# Mutating an antibody against a bacterial Nif11 domain-containing protein

The target is a Nif11 domain-containing protein from bacteria: MTVASAKAYIQRMREDETFRRTVNDCEDEAANWAFLRHNGYEFSLQEFKAAQAEIYDEYGITPL

The starting antibody Fv, numbered sequentially along each chain: VH: EVQLVQSGAEVKKPGSSVKVSCKASGGFFFQYYISWVRQAPGQGLEWMGGIDPVSGTTNYAQKFQGRVTITADESTSTAYMELSSLRSEDTAVYYCARKLSEILLPKYSEVSWGQGTLVTVSS VL: NFMLTQPHSVSESPGKTVTISCTRSSGSIGSDYVYWYQQRPGSAPTTVIYRNNNRASGVPDRFSGSIDSSSNSASLTISGLKTEDEADYYCQSYDRSLAVMVFGGGTKLTVL

Folding the sequences together gives this model.
């Protein structure tokens, strides 16, 4: 579980339409986390928040 | 399929408060920005505000600043909008709407809408 | 913040083409993306066009969006009008400086 893993997940979601569709269409949250772990992604919500904030700071934009 | 399911219709008296819920399914709740939009009878769509569930950052339209509170509960994948000091002019259908954060899908952002919640304010 | 102005109503016959305008009052229409929503009576809005000119999933190719910098406006164009297109249409954009969403006043499309 790391901020680096959260950043890698964000990059994968941007780059891989099939992966993104699998994640967004999944209705079972526990299975969705298991899918992420199987693909080598493991992070807490706090780590995702940190990753998101770093990327937004780099681009100077506010979520909307 | 992504779905947003809102709480049922409510009848309120002037001066009271209402809290409308919006439960999301599909994907991860923390990845979406949630907006609240209302529509008075015979009127257009009016944005009230929104929330980023991960950061907790909220944005409110100036008209509603001080009367509206938007919150999110990650554990239940539910967003809430509470409007206080209700008046008859607040009678409207209240919608939640969500989109993926632009950080996750900068090119292909669609907006999904809940079914709407009728709030009637009458004495 | 800016306003988005739409005509209150438009009408046209089946099979014809209609264009619904959305004019931005201050700042450039090109400063952020424009979205278009359709709302049939008694129903929630649905997305028709996102990011200026992209059709949402399931939307027929007779719907199109465009931007005109010279008139500072966006347009929704519907060709081959069908009676099922009769609805209210809203444009929407963002004011990033104030971190708010802005909706147009809406346009009632009647198909005669």

Every structure and outcome here is a model's prediction, with no experiment behind it.

## 1. What do heavy-chain F28Y, Q31L and L105E do?

F28 nestles among the target's V23, E29, N32, W33 and L36, while Q31 hydrogen-bonds to its Y9 and N24, and L105 rests on its R20. Predicted affinity falls sharply, and the model cannot place the antibody reliably. Making two greasy contacts more polar while removing hydrogen bonds offers several possible causes.

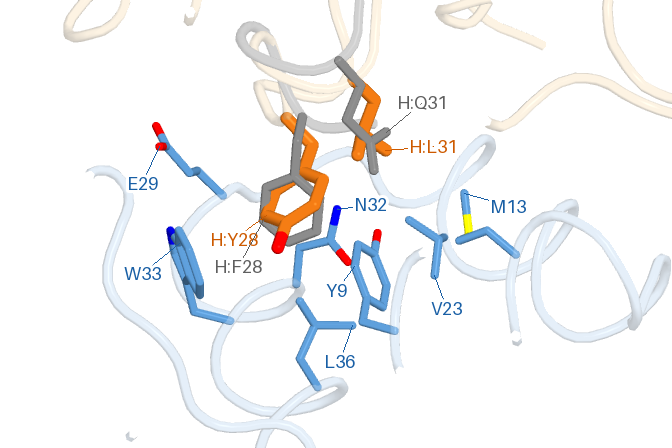
Heavy-chain F28Y and Q31L, with old side chains gray, new ones orange and target residues, including Y9 and W33, blue. In every panel, a dashed line is a polar contact in that particular model; the description keeps to bonds found in a majority of the models.

## 2. How do heavy-chain F30L, L100V and Y108R fare?

F30 lies against target W33, L45 and F48, L100 grazes target N24, and Y108 has no regular partner. The variant scores far below the starting design, with no dependable pose. Losing the ring at position 30 may contribute.

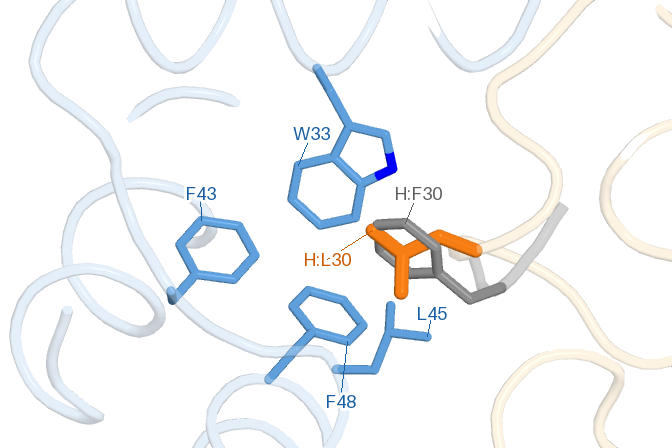
Heavy-chain F30L beside target W33, F43, L45 and F48.

## 3. What about heavy-chain Q31V and E102I with light-chain A99L?

Q31 bonds to the target's Y9 and N24, whereas E102 and A99 only brush its R14 and L64, respectively. This is a much poorer predicted binder, and its placement is uncertain. Valine's side chain cannot replace glutamine's hydrogen bonds, which may matter.

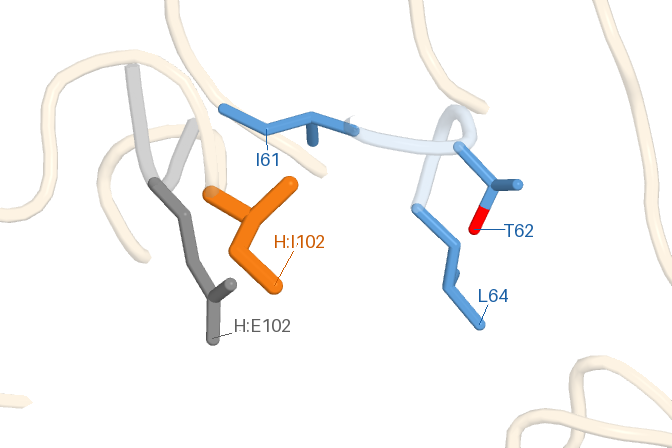
Heavy-chain E102I near target I61, T62 and L64.

## 4. What follows from heavy-chain F28V and F30Y?

Both phenylalanines touch target W33 and its hydrophobic neighbours. By the model, binding becomes far less likely, and no clear complex emerges. Valine may underfill one site, or tyrosine's hydroxyl may suit the other poorly.

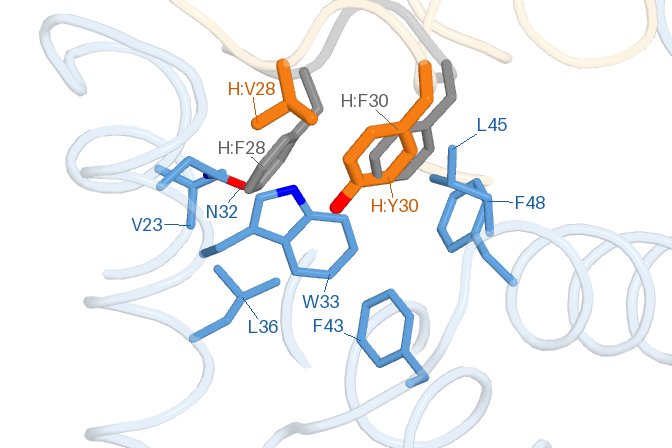
Heavy-chain F28V and F30Y around target W33, L36 and F48.

## 5. Where do heavy-chain Y33G, S55D and L100A lead?

Y33 leans on target L64, while S55 skims target K49 and L100 skims target N24. Predicted affinity falls. D55 gains a salt bridge to target K49, but G33 hardly reaches L64, light-chain Y94 loses that leucine, and A100 has no steady contact. The lost packing seems to outweigh the new charge pair.

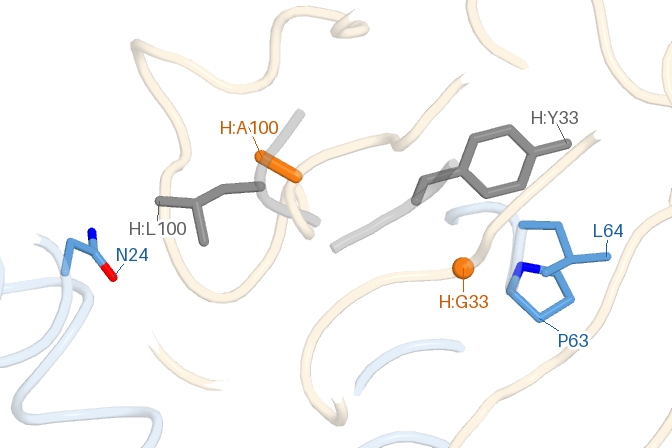
Heavy-chain Y33G and L100A with target N24, P63 and L64.

## 6. What happens with heavy-chain Q31N and P106K?

Q31 hydrogen-bonds to target Y9 and N24, and P106 just reaches target R14. The variant is a better predicted binder and becomes the running best.

The shorter N31 keeps the Y9 bond, and K106 lies along R14 despite their shared positive charge. Heavy-chain E102 gains a backbone hydrogen bond to R14, and heavy-chain T57 meets target P63. The loops may settle more snugly, though neither mutation can be credited alone.

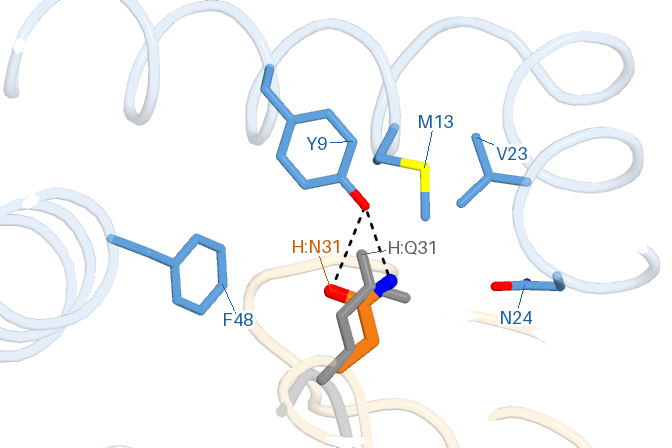
Heavy-chain Q31N near target Y9, M13 and N24.

## 7. How does the model respond to heavy-chain Y32H and L104E?

Y32 hydrogen-bonds to target N24, and L104 covers target I10 and M13. The pair scores far below the running best. H32 makes no lasting contact, E104 only grazes target R14, and heavy-chain D52 lets go of target Q52 and P63. A carboxylate probably suits the oily patch at I10 and M13 badly.

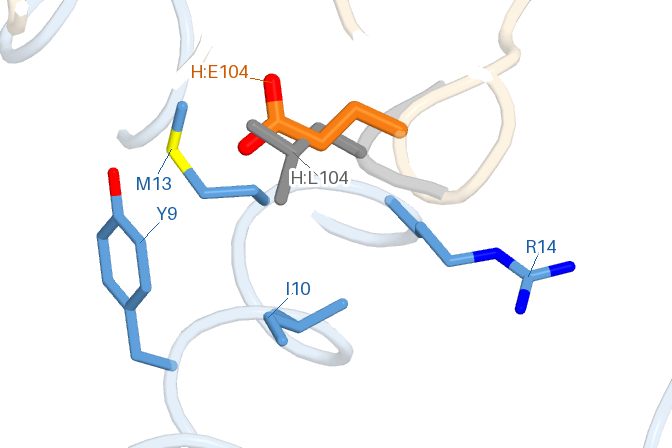
Heavy-chain L104E beside target I10, M13 and R14.

## 8. What comes of heavy-chain Y33S and E102F?

Y33 sits on target P63 and L64, and E102 has its backbone bond to target R14. Predicted affinity drops. Both replacements make only glancing contact, and heavy-chain K99 and S101 lose hydrogen bonds to the target. As in step 5, removing the Y33 ring may loosen the hold on the target's tail.

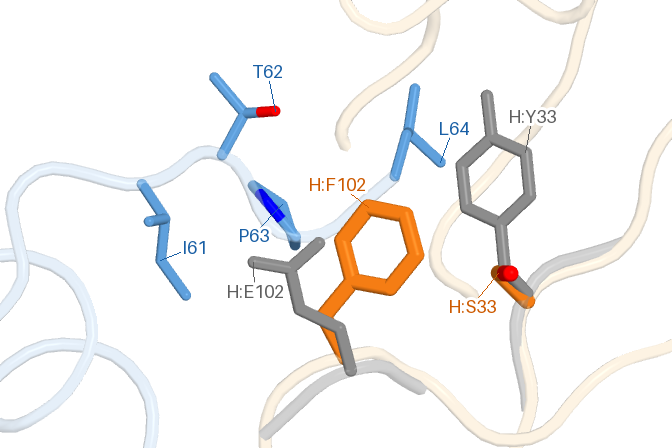
Heavy-chain Y33S and E102F along target I61 to L64.

## 9. What is the effect of heavy-chain G27H and Y108Q?

G27 pairs backbone to backbone with target N24 and C26, while Y108 now hydrogen-bonds to the backbone of target L64. The result is a far poorer predicted binder. H27 holds N24 but not C26, and Q108 merely brushes target R20. Glycine's small size and flexibility may be what lets the backbones meet.

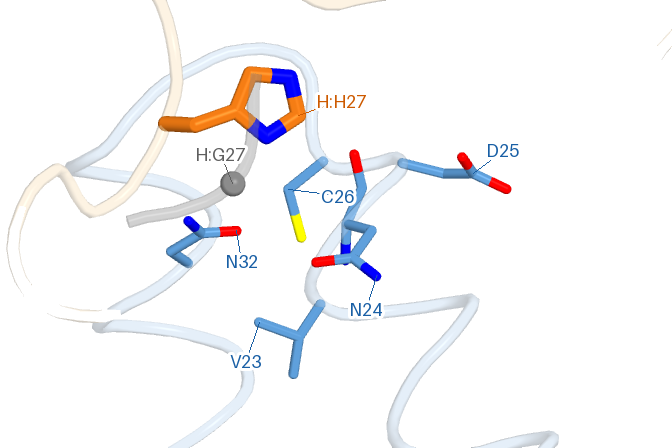
Heavy-chain G27H next to target N24, D25 and C26.

## 10. How about heavy-chain F28R and F30V?

The two rings span a surface that includes target V23, W33, L36, F43 and F48. The model finds binding much less likely and settles on no pose. A charge and a short branched side chain are presumably poor substitutes on such a hydrophobic surface.

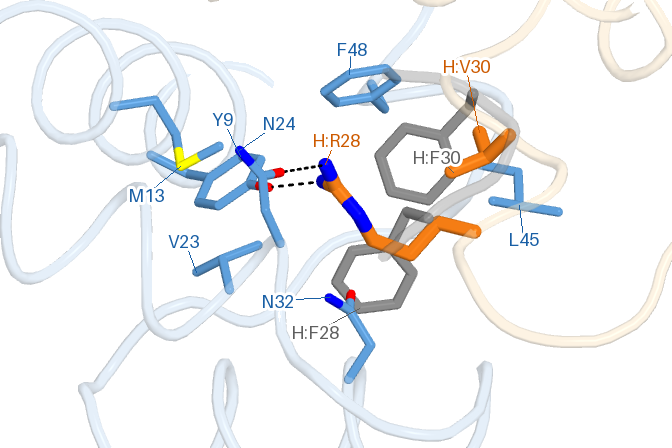
Heavy-chain F28R and F30V with target V23, N32, L45 and F48.

## 11. What do heavy-chain D52N and Y108V change?

D52 hydrogen-bonds to target Q52 and touches target P63, while Y108 bonds to target L64. This design scores below the running best. N52 keeps only faint contacts and V108 has no steady one, although heavy-chain E102 gains a backbone bond to L64. Aspartate's carboxylate may be the better hydrogen-bond acceptor here.

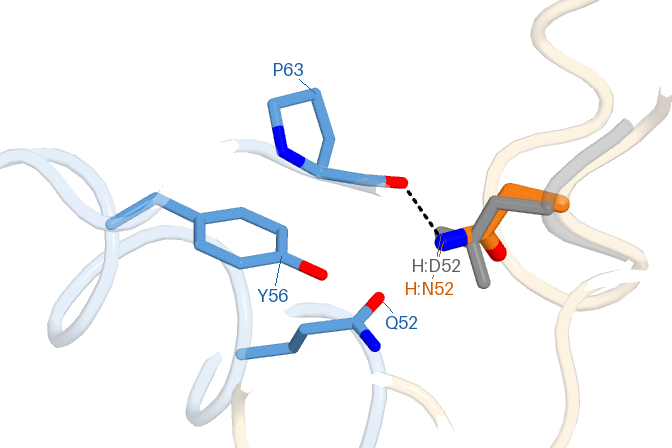
Heavy-chain D52N facing target Q52, Y56 and P63.

## 12. How do heavy-chain F28Y and S101M fare with light-chain A99M?

F28 occupies its site beside target W33, S101 hydrogen-bonds to target Y56, and A99 skims target L64. Predicted affinity falls steeply, leaving no trustworthy pose. Step 1 shares both F28Y and this result, which casts suspicion on the hydroxyl, but losing the serine's bond could also matter.

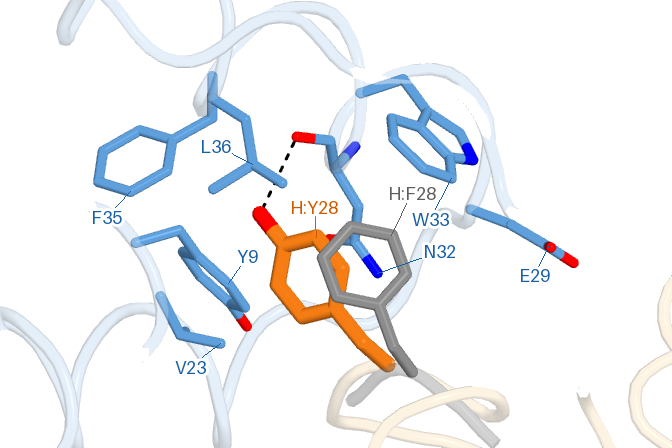
Heavy-chain F28Y among target V23, N32, W33 and L36.

## 13. What about heavy-chain T57V with light-chain M101E?

T57 rests on target P63, and M101 lightly touches target L64. The variant is a poorer predicted binder. V57 stays on P63, but E101 finds no regular partner, and heavy-chain K99 and E102 lose their hydrogen bonds to the target. The new acid near the target's tail is the likelier cause.

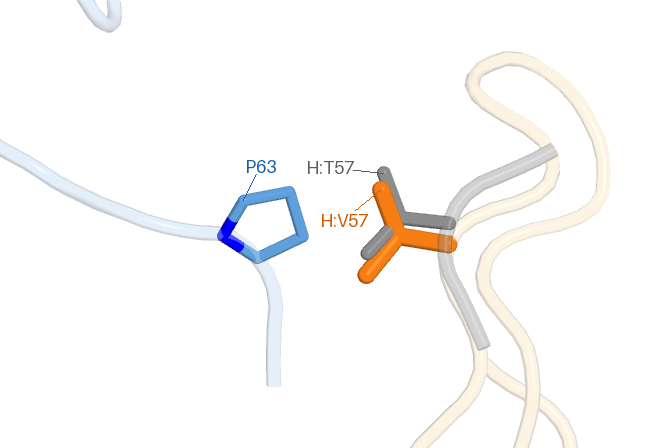
Heavy-chain T57V beside target P63.

## 14. Where do heavy-chain T57I, I103V and L105I lead?

T57 touches target P63 and L105 touches target R20. I103 lies against the target's Q52, I55 and Y56, with a backbone bond to its R14. Predicted affinity rises, and all three mutations join the running best.

I57 stays on P63, V103 keeps its predecessor's partners and adds target I10, and I105 only grazes R14. The like-charge approach of heavy-chain K106 to R14 also disappears. A better hydrophobic fit or less repulsion could explain the gain.

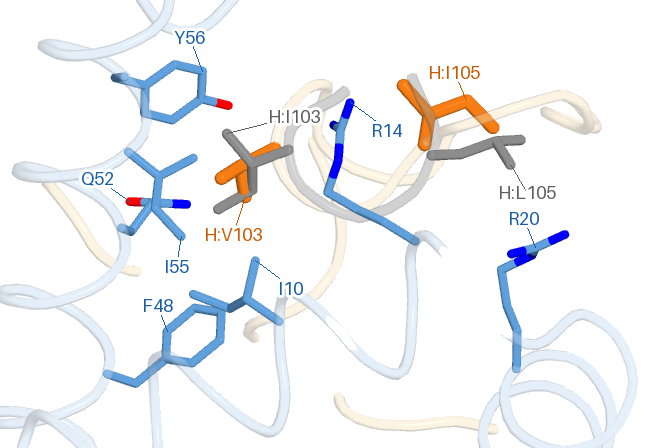
Heavy-chain I103V and L105I with target I10, R14, R20 and Y56.

## 15. What happens with heavy-chain L104V and Y108R?

L104 contacts the target's I10, M13 and F48, and Y108 now rests on its E17. The variant scores above the running best and replaces it.

V104 retains only M13, and light-chain R96 leaves target L64. However, R108 hydrogen-bonds to the L64 backbone, and heavy-chain K106 forms a salt bridge with target E15. These polar gains may outweigh the lost packing. Y108R also appears in step 2, so that loss probably reflects the accompanying mutations or the different background.

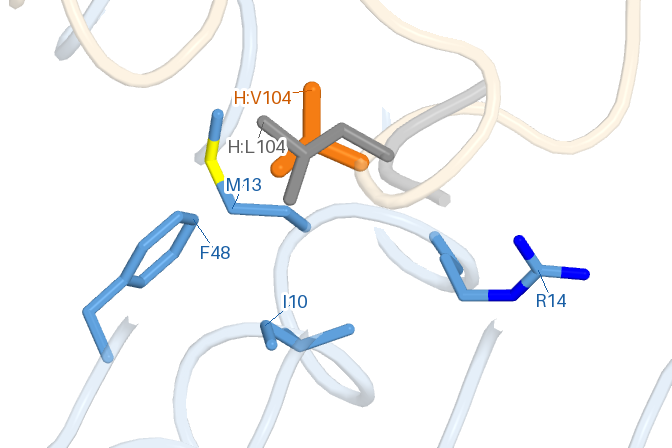
Heavy-chain L104V near target I10, M13 and F48.

## 16. What follows from heavy-chain F28D and Y32A?

F28 still sits among target V23, W33 and L36, while Y32 now scarcely reaches target N24. By the model, this design is far less likely to bind, and its pose is unresolved. Burying a small acid in place of a ring would probably be costly.

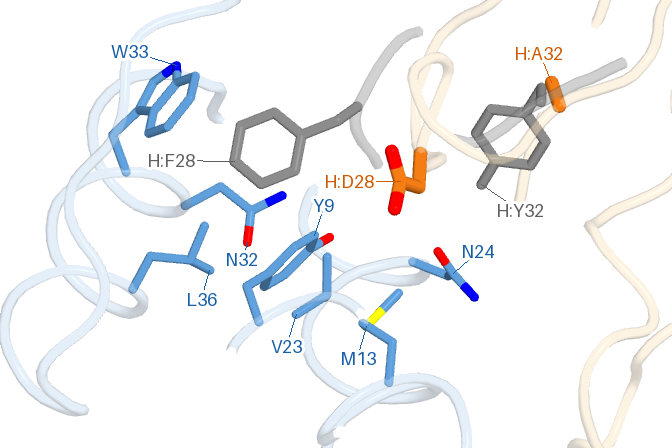
Heavy-chain F28D and Y32A, laid onto the earlier design's pose, near target V23, N24, W33 and L36.

## 17. What do heavy-chain F30L and light-chain V100I do?

F30 contacts target W33, F43, L45 and F48, and V100 brushes target L64. Predicted affinity falls. L30 keeps W33 and F48 but loses F43 and L45, while I100 remains peripheral. Heavy-chain G27, F28 and F29 gain contacts, apparently too little to make up for the broad ring.

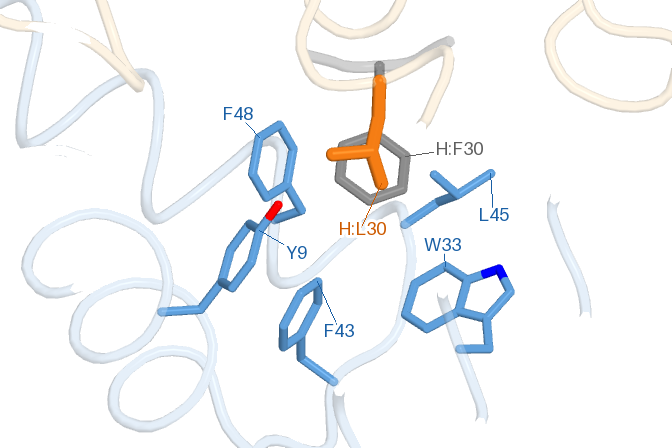
Heavy-chain F30L among target W33, F43, L45 and F48.

## What this target wants from a binder

The best design comes from step 15 and is a far better predicted binder than the start, with a confidently modelled interface. It carries heavy-chain Q31N, T57I, I103V, L104V, L105I, P106K and Y108R.

Its sequence: VH: EVQLVQSGAEVKKPGSSVKVSCKASGGFFFNYYISWVRQAPGQGLEWMGGIDPVSGITNYAQKFQGRVTITADESTSTAYMELSSLRSEDTAVYYCARKLSEVVIKKRSEVSWGQGTLVTVSS VL: NFMLTQPHSVSESPGKTVTISCTRSSGSIGSDYVYWYQQRPGSAPTTVIYRNNNRASGVPDRFSGSIDSSSNSASLTISGLKTEDEADYYCQSYDRSLAVMVFGGGTKLTVL

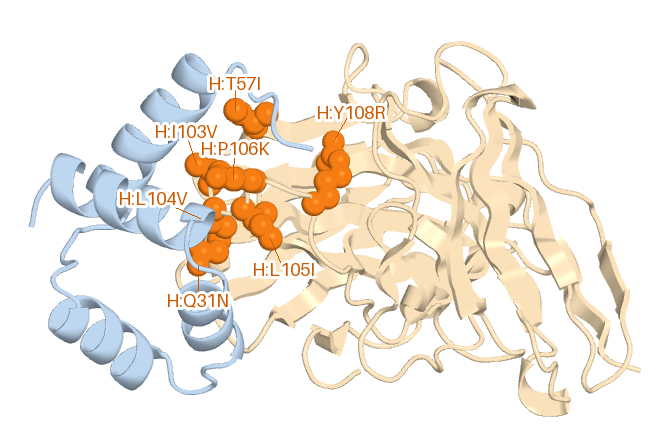
The final complex, with the target pale blue, the binder pale orange and side chains that differ from the start as orange spheres.

The predictions favor phenylalanines at heavy-chain 28 and 30, covering the hydrophobic surface around target W33. Every variant replacing either scores lower, although each also carries other mutations. Nearby, they favor heavy-chain G27 for backbone pairing and an amide at 31 to hydrogen-bond with target Y9.

In the third heavy-chain loop, they favor compact hydrophobic side chains at 103 to 105, facing target I10, M13, I55 and R20. Around these, heavy-chain S101 bonds to target Y56, and heavy-chain K106 pairs with target E15.

At the target's tail, P63 and L64, they favor packing from heavy-chain Y33 and I57 and light-chain Y94 and M101. Heavy-chain K99 and R108 add hydrogen bonds to the tail's backbone, and heavy-chain D52 bonds to target Q52 and Y56.

The predictions argue against charges at heavy-chain 28 and 104 or light-chain 101, bulk at heavy-chain 27, and shrinking the rings at heavy-chain 28, 30 and 33.